# A nanobody against a bacterial DUF6883 domain

The surface this nanobody covers is a patch of β-strands bordered by helices and loops, on a bacterial DUF6883 domain-containing protein. It mixes exposed hydrophobic side chains with many lysines and arginines. Every structure and outcome here is computed, with no experimental measurement behind it.

Target sequence: MPNASEAEVPEAKIVRYLLNPNHRSGKSKAQFFLRHGFRSEEWAKLATALLQHASENEVTRREPTPLGERFVIDGLIALADGSTAMLRVVWFIETGETIARLATAYPVRSKRTTQ

Starting nanobody: EVQLVESGGGQVETGGSLRLSCQASGSGFEDYDIAWFRQRPGKEREFVATIRAIDLKTTYGSSVKGRFTISRDNAKSTVYLQMNSLKPEDTAVYYCYALNDFEGSWGQGTQVTVSS

The two are predicted to dock like this:
Amino acid sequence: MPNASEAEVPEAKIVRYLLNPNHRSGKSKAQFFLRHGFRSEEWAKLATALLQHASENEVTRREPTPLGERFVIDGLIALADGSTAMLRVVWFIETGETIARLATAYPVRSKRTTQ
Amino acid sequence: EVQLVESGGGQVETGGSLRLSCQASGSGFEDYDIAWFRQRPGKEREFVATIRAIDLKTTYGSSVKGRFTISRDNAKSTVYLQMNSLKPEDTAVYYCYALNDFEGSWGQGTQVTVSS
């Protein structure tokens, strides 16, 4: 992923979406992260884990859109409760920009790479 | 999954104004970046304007900057394109496009015709 060391993880994406069990479309993602020990009061722990995940794993696929490019990264992540999971993290770089921002993150089955 | 319906197209003379609307059905509209594209006769679809979900930043194509204004009303799940100082070159089908963290959706388009 281009400029991975400068990638952005907005607090709102963590607190209002990935750790918000009342988010309209993010409920199951939030339940997963909360179940595994992440807490909104410590949102930076999840942000740091996602940035580390991006630094340690190669881009699985690039998906162009009319507004920019998505970078999909699948890889193992250490969760706040000490367990591990295969996590898909999606980053987005807008057309004309160079810095990725977090789009979403969720667990996936480890067998996805054997298709 | 959001469905988009554009409206407000029509015929107008050079120098006139039109306001396009893009209404989304479904929930989660506030999470979508919304853009307008247009397709002129015989041309590929081209970028017109966008407004980001997260911070409401707007960006415009060079040919429309200063004449067109994009805005959104999340309470009504609607995005607007105010088109002023219209020119014959603005004649096109205008499409709304919505992009969230997973997927994007196109509307069906609305025709704008600017007569000389």
């Amino acid at each position: 992923m281009p400029n991975a060391s400068e990638a952005e993880v907005p607090e709102a994406k963590i607190v209002r979406y990935l750790l918000n069990p009342n988010h309209r479309s993010g409920k199951s993602k939030a339940q997963f992260f909360l179940r595994h020990g992440f807490r909104s009061e410590e949102w930076a722990k999840l942000a740091t884990a996602l940035l580390q995940h991006a630094s340690e794993n190669e881009v699985t696929r690039r998906e162009p859109t009319p507004l920019g490019e998505r970078f999909v990264i699948d890889g193992l992540i250490a969760l706040a409760d000490g367990s591990t999971a295969m996590l898909r993290v999606v980053w987005f770089i807008e057309t004309g920009e160079t810095i990725a921002r977090l789009a979403t993150a969720y667990p996936v089955r480890s067998k996805r790479t054997t298709q | 999954e959001v469905q988009l319906v554009e409206s407000g197209g029509g015929q107008v003379e050079t120098g006139g104004s039109l306001r396009l609307s893009c209404q989304a059905s479904g929930s989660g509209f506030e999470d979508y970046d919304i853009a307008w594209f247009r397709q002129r006769p015989g041309k590929e679809r081209e970028f017109v304007a966008t407004i980001r979900a997260i911070d409401l930043k707007t960006t415009y194509g060079s040919s429309v900057k200063g004449r067109f204004t994009i805005s959104r009303d999340n309470a009504k799940s609607t995005v607007y394109l105010q088109m002023n100082s219209l020119k014959p070159e603005d004649t096109a089908v205008y499409y709304c496009y919505a992009l969230n963290d997973f997927e994007g959706s196109w509307g069906q388009g609305t025709q704008v015709t600017v007569s000389s």

Numbering is sequential along each chain, not by an antibody scheme. At the start, the binder's Ala35, Phe37, Phe47, Tyr97, Leu99 and Trp106 gather around the target's Pro66 and Leu67, while its three binding loops, CDR1 to CDR3, supply polar contacts. Each candidate mutates the running best, initially this starting nanobody.

## CDR1 and CDR3 along the basic surface

Candidate 1 mutates glycine 28 to asparagine in CDR1 and asparagine 100 to serine in CDR3. Its predicted binding is about equal to that of the running best, which stays. Position 28 only grazes the target's Arg24, now along with Ser25. Position 100 keeps its hydrogen bond to the target's Arg70, a backbone interaction that need not depend on the side chain.

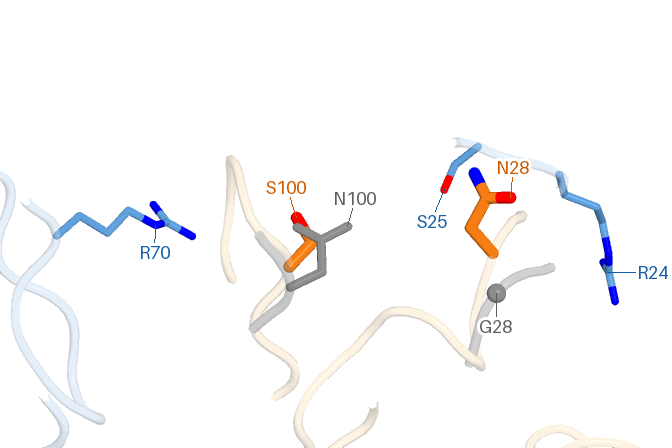
Glycine 28 to asparagine and asparagine 100 to serine near target Arg24, Ser25 and Arg70, with old side chains gray, new ones orange and target residues blue. Only one of the repeated predictions is pictured each time, with dashes for its possible hydrogen bonds; the discussion ignores those that don't recur across predictions.

Candidate 2 mutates aspartate 33 to threonine in CDR1 and glutamate 103 to aspartate in CDR3. My read of the prediction is no real difference in affinity, so neither is kept. Thr33 gives up a salt bridge to the target's Arg101 and merely brushes Leu67, while position 103 stays on the fringe of Arg70. That salt bridge seems dispensable here.

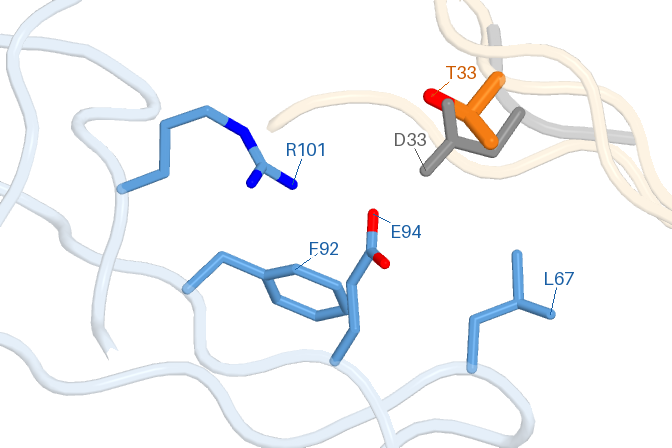
Aspartate 33 to threonine, with target Leu67, Phe92, Glu94 and Arg101.

Candidate 3 mutates isoleucine 54 to phenylalanine in CDR2 and aspartate 101 to glycine in CDR3. The pair produces tighter predicted binding and becomes the running best. Ile54 has no lasting contact, whereas Phe54 lies against the target's helical Lys13 and Tyr17. Gly101 surrenders a salt bridge to Lys13 and only skims Ala103, Thr104 and their neighbors, while the binder's Glu30 and Asp31 settle against His23 and Tyr17. The ring may add buried surface and the glycine may relieve crowding, but their shares cannot be separated.

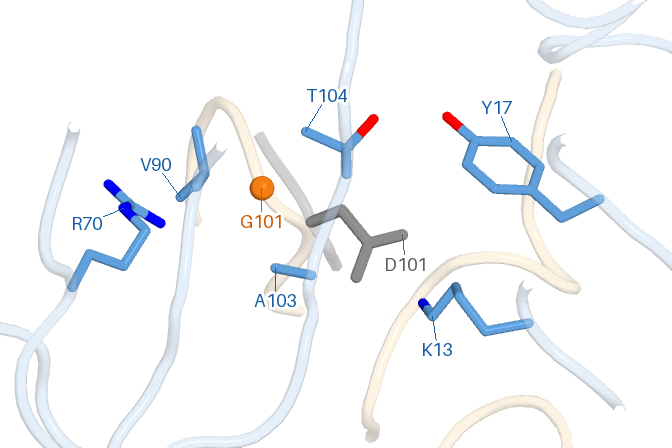
Aspartate 101 to glycine, with target Lys13, Tyr17, Arg70, Val90, Ala103 and Thr104.

## Around the target's Pro66 and Leu67 loop

Candidate 4 mutates tyrosine 97 to isoleucine in CDR3. Predicted affinity is greatly reduced, and the mutation is dropped. Tyr97 rests against the target's Pro66 and Leu67; with isoleucine, the nanobody cannot be placed reliably at all. Hydrophobicity alone seems insufficient, perhaps because a branched side chain cannot replace a broad, flat ring.

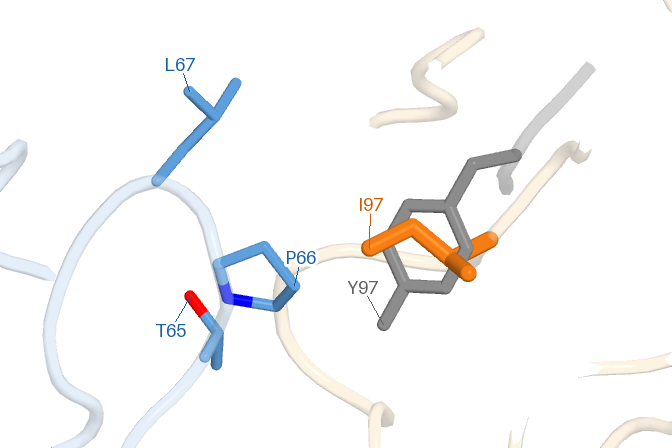
Tyrosine 97 to isoleucine, with target Thr65, Pro66 and Leu67.

Candidate 5 mutates glycine 28 to tyrosine and asparagine 100 to aspartate. The modelled interface binds worse, so both are discarded. Tyr28 leans on the target's Ser25, and Asp100 retains the backbone bond to Arg70. However, the binder's Glu30, Asp31 and Phe102 lose their packing against His23, Tyr17 and Thr104. A local gain may come at the cost of shifting the loops.

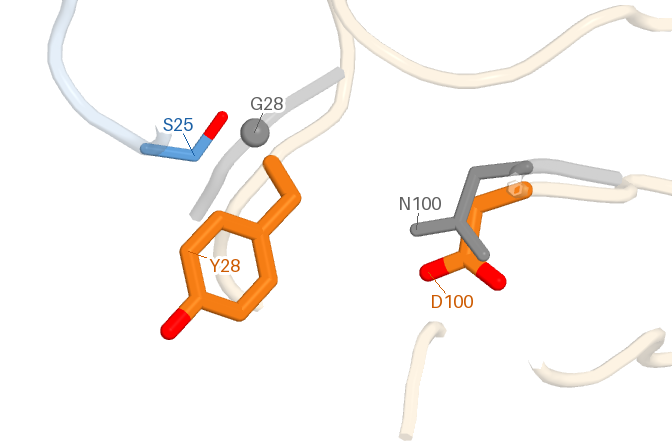
Glycine 28 to tyrosine and asparagine 100 to aspartate, with target Ser25.

Candidate 6 mutates arginine 52 to tryptophan in CDR2 and leucine 99 to phenylalanine in CDR3. Binding probably deteriorates, according to the model, and the running best stands. Trp52 still lies against the target's Glu94 and Arg101, but the salt bridge to Glu94 becomes a hydrogen bond. Phe99 touches Thr65, Leu67 and Phe92, just as leucine does. The binder's Phe102 leaves Lys29 and Tyr106, hinting that the added bulk displaces CDR3.

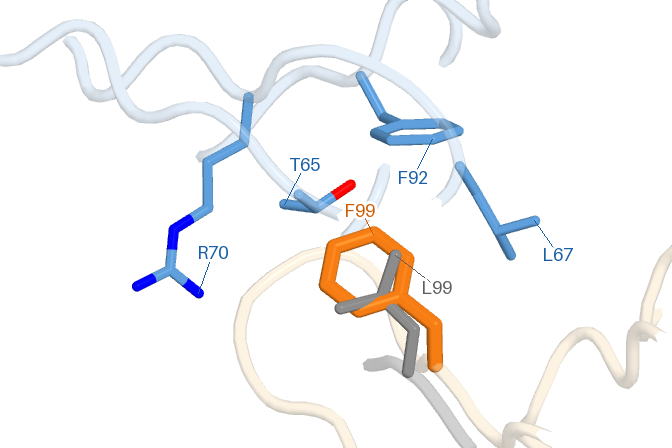
Leucine 99 to phenylalanine, with target Thr65, Leu67, Arg70 and Phe92.

Candidate 7 mutates tyrosine 97 to proline. Its predicted binding is far below that of the running best, and it is set aside. Again no trustworthy bound arrangement emerges. Like isoleucine, proline lacks the aromatic face that covers the target's Pro66 and Leu67, and it may also distort the binder's backbone.

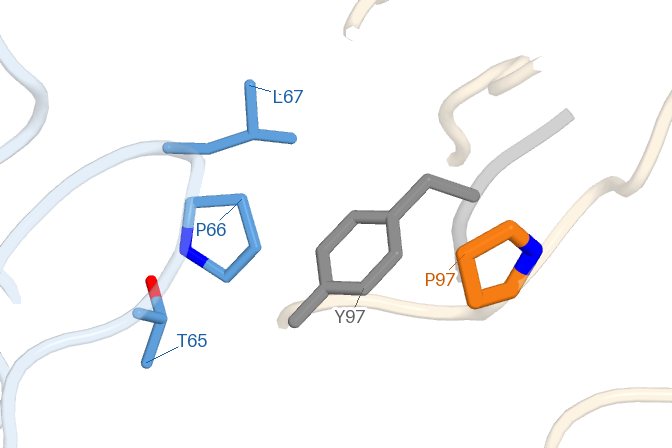
Tyrosine 97 to proline, with target Thr65, Pro66 and Leu67.

## The strand face at the target's Glu94 and Arg101

Candidate 8 mutates threonine 50 to asparagine and arginine 52 to serine, both in CDR2. I read the prediction as essentially a tie, and the running best stays. Ser52 loses the salt bridge to the target's Glu94, but also removes a positive charge from beside Arg101. Asn50 moves from glancing contact to packing against Leu67 and hydrogen-bonds to Glu94. These changes plausibly offset one another.

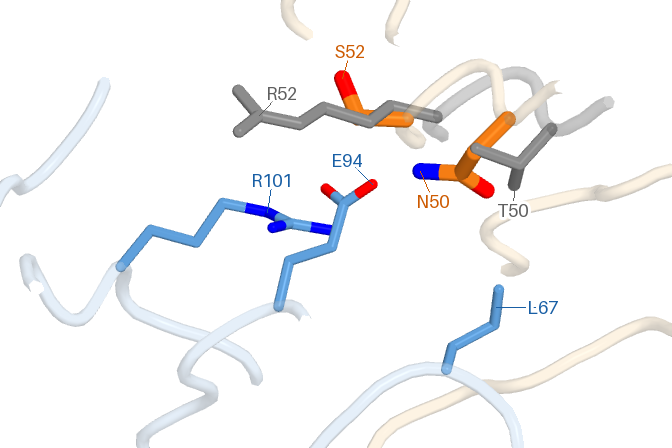
Threonine 50 to asparagine and arginine 52 to serine, with target Leu67, Glu94 and Arg101.

Candidate 9 mutates aspartate 33 to tryptophan and asparagine 100 to aspartate. The result is much weaker predicted binding, and neither is retained. Trp33 trades the salt bridge to the target's Arg101 for contact with Phe92 and Glu94, and Asp100 disengages. The binder's Phe54 leaves Lys13 and Tyr17, and Leu99 leaves Leu67. Since threonine is tolerated at 33, bulk is a likelier problem than the missing bridge, though Asp100 may contribute.

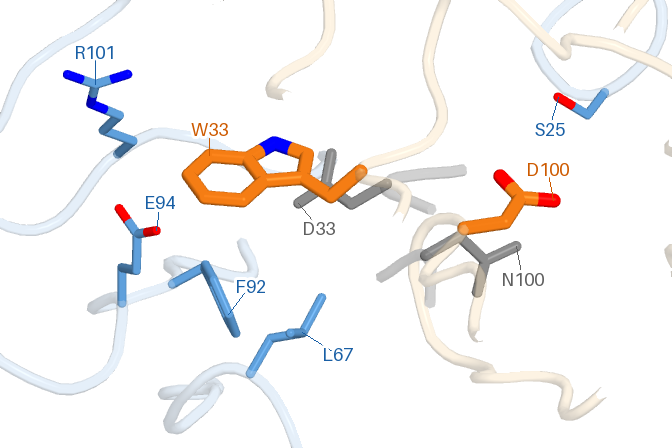
Aspartate 33 to tryptophan and asparagine 100 to aspartate, with target Ser25, Leu67, Phe92, Glu94 and Arg101.

## The target's helices and neighboring strands

Candidate 10 mutates phenylalanine 102 to aspartate and glycine 104 to glutamate, both in CDR3. Predicted affinity improves, making this the running best. Phe102 lies against the target's Lys29, Thr104 and Tyr106; Asp102 instead forms a salt bridge with Lys29 and a hydrogen bond with Tyr17. Glu104 comes just within reach of Pro66 and Arg70, where glycine has no regular contact. The binder's Phe54 gains Ala12 and Arg16, although Glu30 and Asp31 loosen from His23. Added negative charge plausibly suits this basic surface, but neither mutation is tested alone.

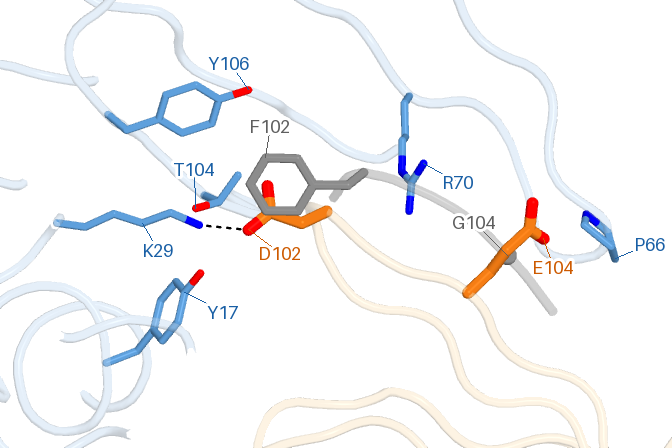
Phenylalanine 102 to aspartate and glycine 104 to glutamate, with target Tyr17, Lys29, Pro66, Arg70, Thr104 and Tyr106.

Candidate 11 returns phenylalanine 54 to isoleucine and glycine 101 to aspartate. The modelled interface binds far worse, so Phe54 and Gly101 stay. Ile54 still reaches the target's Ala12, Lys13 and Arg16, and Asp101 hydrogen-bonds to Tyr17 and, through backbone, to Arg70. Yet the binder's Asp102 and Lys57 lose their salt bridges to Lys29 and Glu97. This supports candidate 3's pair without showing which member matters more.

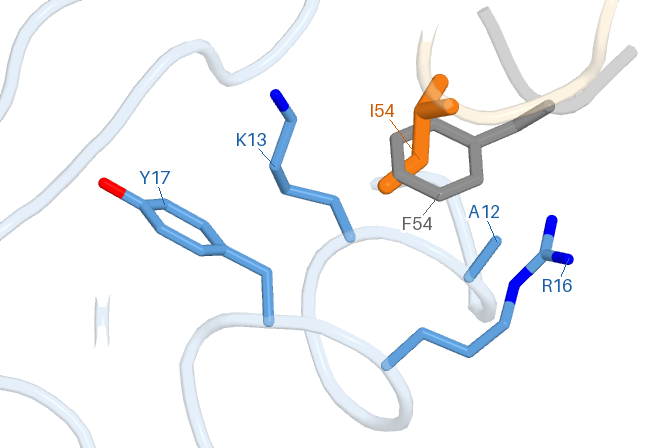
Phenylalanine 54 to isoleucine, with target Ala12, Lys13, Arg16 and Tyr17.

Candidate 12 mutates aspartate 33 to glutamate and glutamate 104 to tyrosine. Predicted binding deteriorates sharply, and both are rejected. Glu33 keeps the bridge to the target's Arg101, remains near the like-charged Glu94 and now presses on Leu67. Tyr104 finds no stable partner, and the binder's Lys57 and Glu103 release Glu97 and Arg70. Crowding at 33 or lost charge at 104 could be responsible.

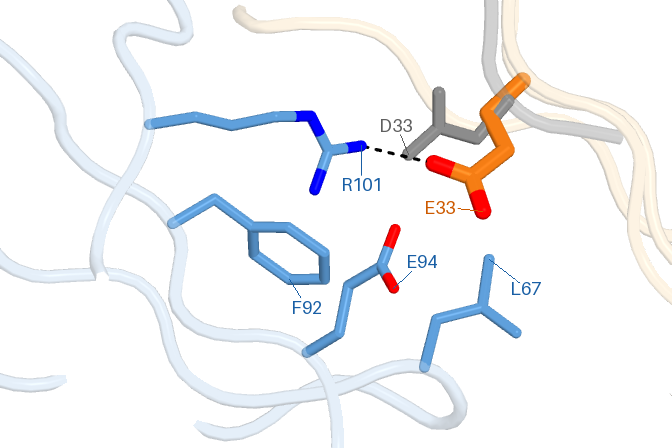
Aspartate 33 to glutamate, with target Leu67, Phe92, Glu94 and Arg101.

Candidate 13 mutates arginine 52 to threonine and glycine 101 to arginine. Its predicted binding falls well short of the running best, which stands. Thr52 loses the salt bridge and hardly reaches the target's Glu94. The binder's new Arg101 hydrogen-bonds to Tyr17 and Ser25 and fills the space over Ala103 and Thr104, but it brings bulk and positive charge to an already basic region. Either change may outweigh those contacts.

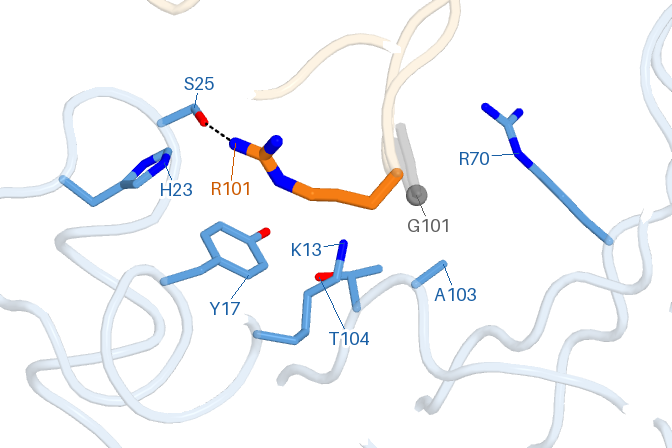
Glycine 101 to arginine, with target Lys13, Tyr17, His23, Ser25, Arg70, Ala103 and Thr104.

Candidate 14 mutates arginine 52 to asparagine and leucine 99 to aspartate. My read is a large predicted loss in affinity, so neither carries forward. Asn52 hydrogen-bonds to the target's Arg101 but abandons Glu94. Asp99 bridges to Arg70, giving up leucine's fit against Thr65, Leu67 and Phe92. A salt bridge is probably a poor exchange for covering that largely hydrophobic patch.

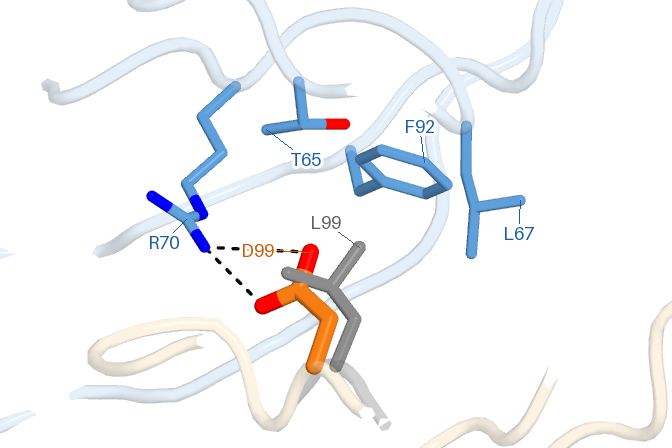
Leucine 99 to aspartate, with target Thr65, Leu67, Arg70 and Phe92.

## CDR1 from the target's His23 to Leu67

Candidate 15 mutates glutamate 30 to aspartate in CDR1. This produces tighter predicted binding and becomes the running best. Glu30 only brushes the target's His23, whereas Asp30 hydrogen-bonds to it, and the neighboring Asp31 gains a salt bridge to Lys13. The charge is unchanged, so the shorter side chain presumably gives a better geometry.

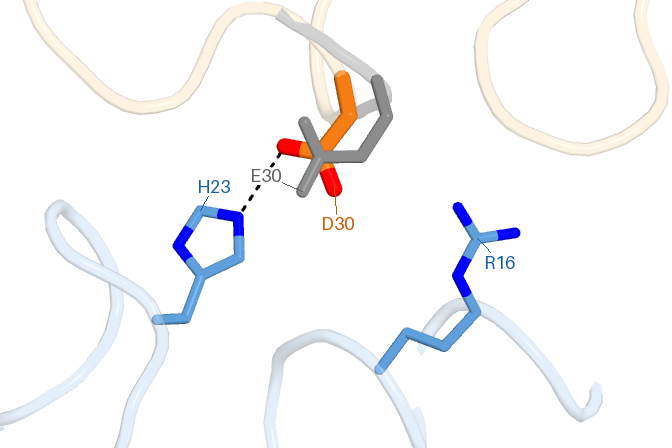
Glutamate 30 to aspartate, with target Arg16 and His23.

Candidate 16 mutates glycine 28 to serine and tyrosine 97 to serine. Expected affinity is much reduced, and the pair is dropped. Ser28 stays peripheral, while Ser97 no longer reaches the target's Pro66 and Leu67. The binder's Asp30 and Asp31 also lose their links to His23 and Lys13, respectively. Candidates 4 and 7 make the missing ring the main suspect.

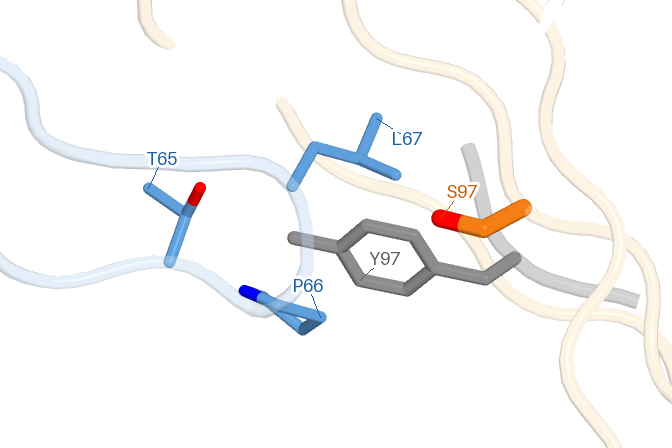
Tyrosine 97 to serine, with target Thr65, Pro66 and Leu67.

Candidate 17 mutates glycine 28 to glutamine and glycine 101 to alanine. The modelled interface binds much worse, so both glycines remain. Their light contacts become closer ones: Gln28 meets the target's Arg24 and Ser25, and Ala101 meets Ala103 and Thr104. Meanwhile the binder's Ser27, Asp30 and Asp31 let go of Arg24, His23 and Lys13. Glycine's small size or backbone freedom may matter at either position.

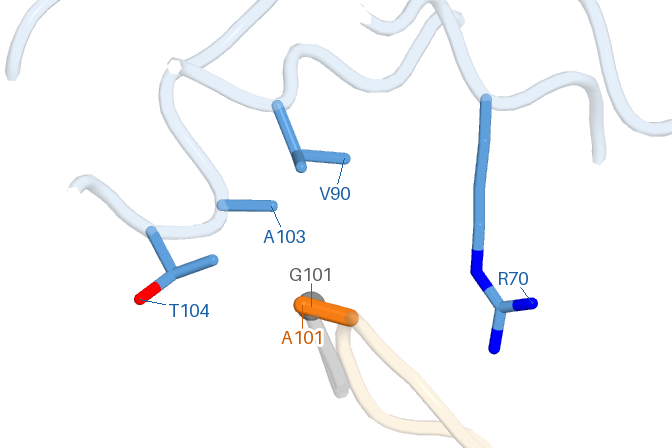
Glycine 101 to alanine, with target Arg70, Val90, Ala103 and Thr104.

Candidate 18 mutates alanine 35 to leucine in CDR1 and glutamate 104 to asparagine. Predicted binding worsens greatly, and the running best is unchanged. The model finds no dependable placement, so there are no new contacts to interpret. Ala35 already touches the target's Leu67, and leucine may overfill that space, though removing Glu104's charge could also matter.

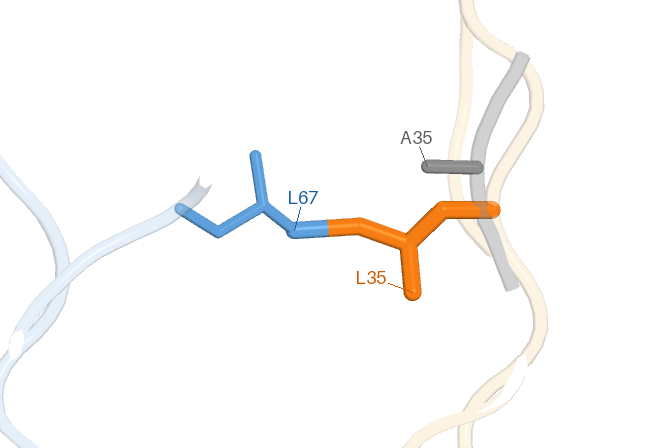
Alanine 35 to leucine, with target Leu67.

## The whole interface

The overall best is candidate 15, which carries Asp30, Phe54, Gly101, Asp102 and Glu104. It is predicted to bind far better than the starting nanobody, with a confidently modelled interface.

Final nanobody: EVQLVESGGGQVETGGSLRLSCQASGSGFDDYDIAWFRQRPGKEREFVATIRAFDLKTTYGSSVKGRFTISRDNAKSTVYLQMNSLKPEDTAVYYCYALNGDEESWGQGTQVTVSS

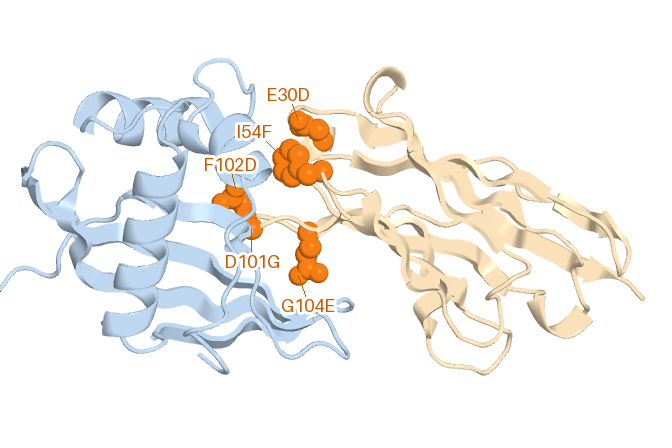
The final complex, with the target pale blue, the binder pale orange and side chains that differ from the start as orange spheres.

The predictions favor a snug hydrophobic cradle for the target's Pro66 and Leu67: the binder's aromatic Tyr97, small Ala35 and aliphatic Leu99, supported by Phe37, Phe47 and Trp106. Tyr97 has the clearest evidence, since replacing it alone is enough to undo the predicted complex.

Around that cradle, they favor short acidic side chains on the binder: Asp30 for the target's His23, Asp31 for Lys13, and Asp102 for Tyr17 and Lys29, the last introduced together with Glu104. They also favor the pairing of aromatic Phe54 against the helix with Gly101 over the strands. The binder's Asp33 and Arg52 bridge to the target's Arg101 and Glu94, although each can be replaced in some combination without a predicted loss.

They argue against removing the ring at binder position 97 and, less firmly because the mutations come in pairs, against enlarging positions 33, 35 or 101, or putting charge or extra bulk at 99. On this target, a new contact often accompanies worse predicted binding when established contacts elsewhere come apart.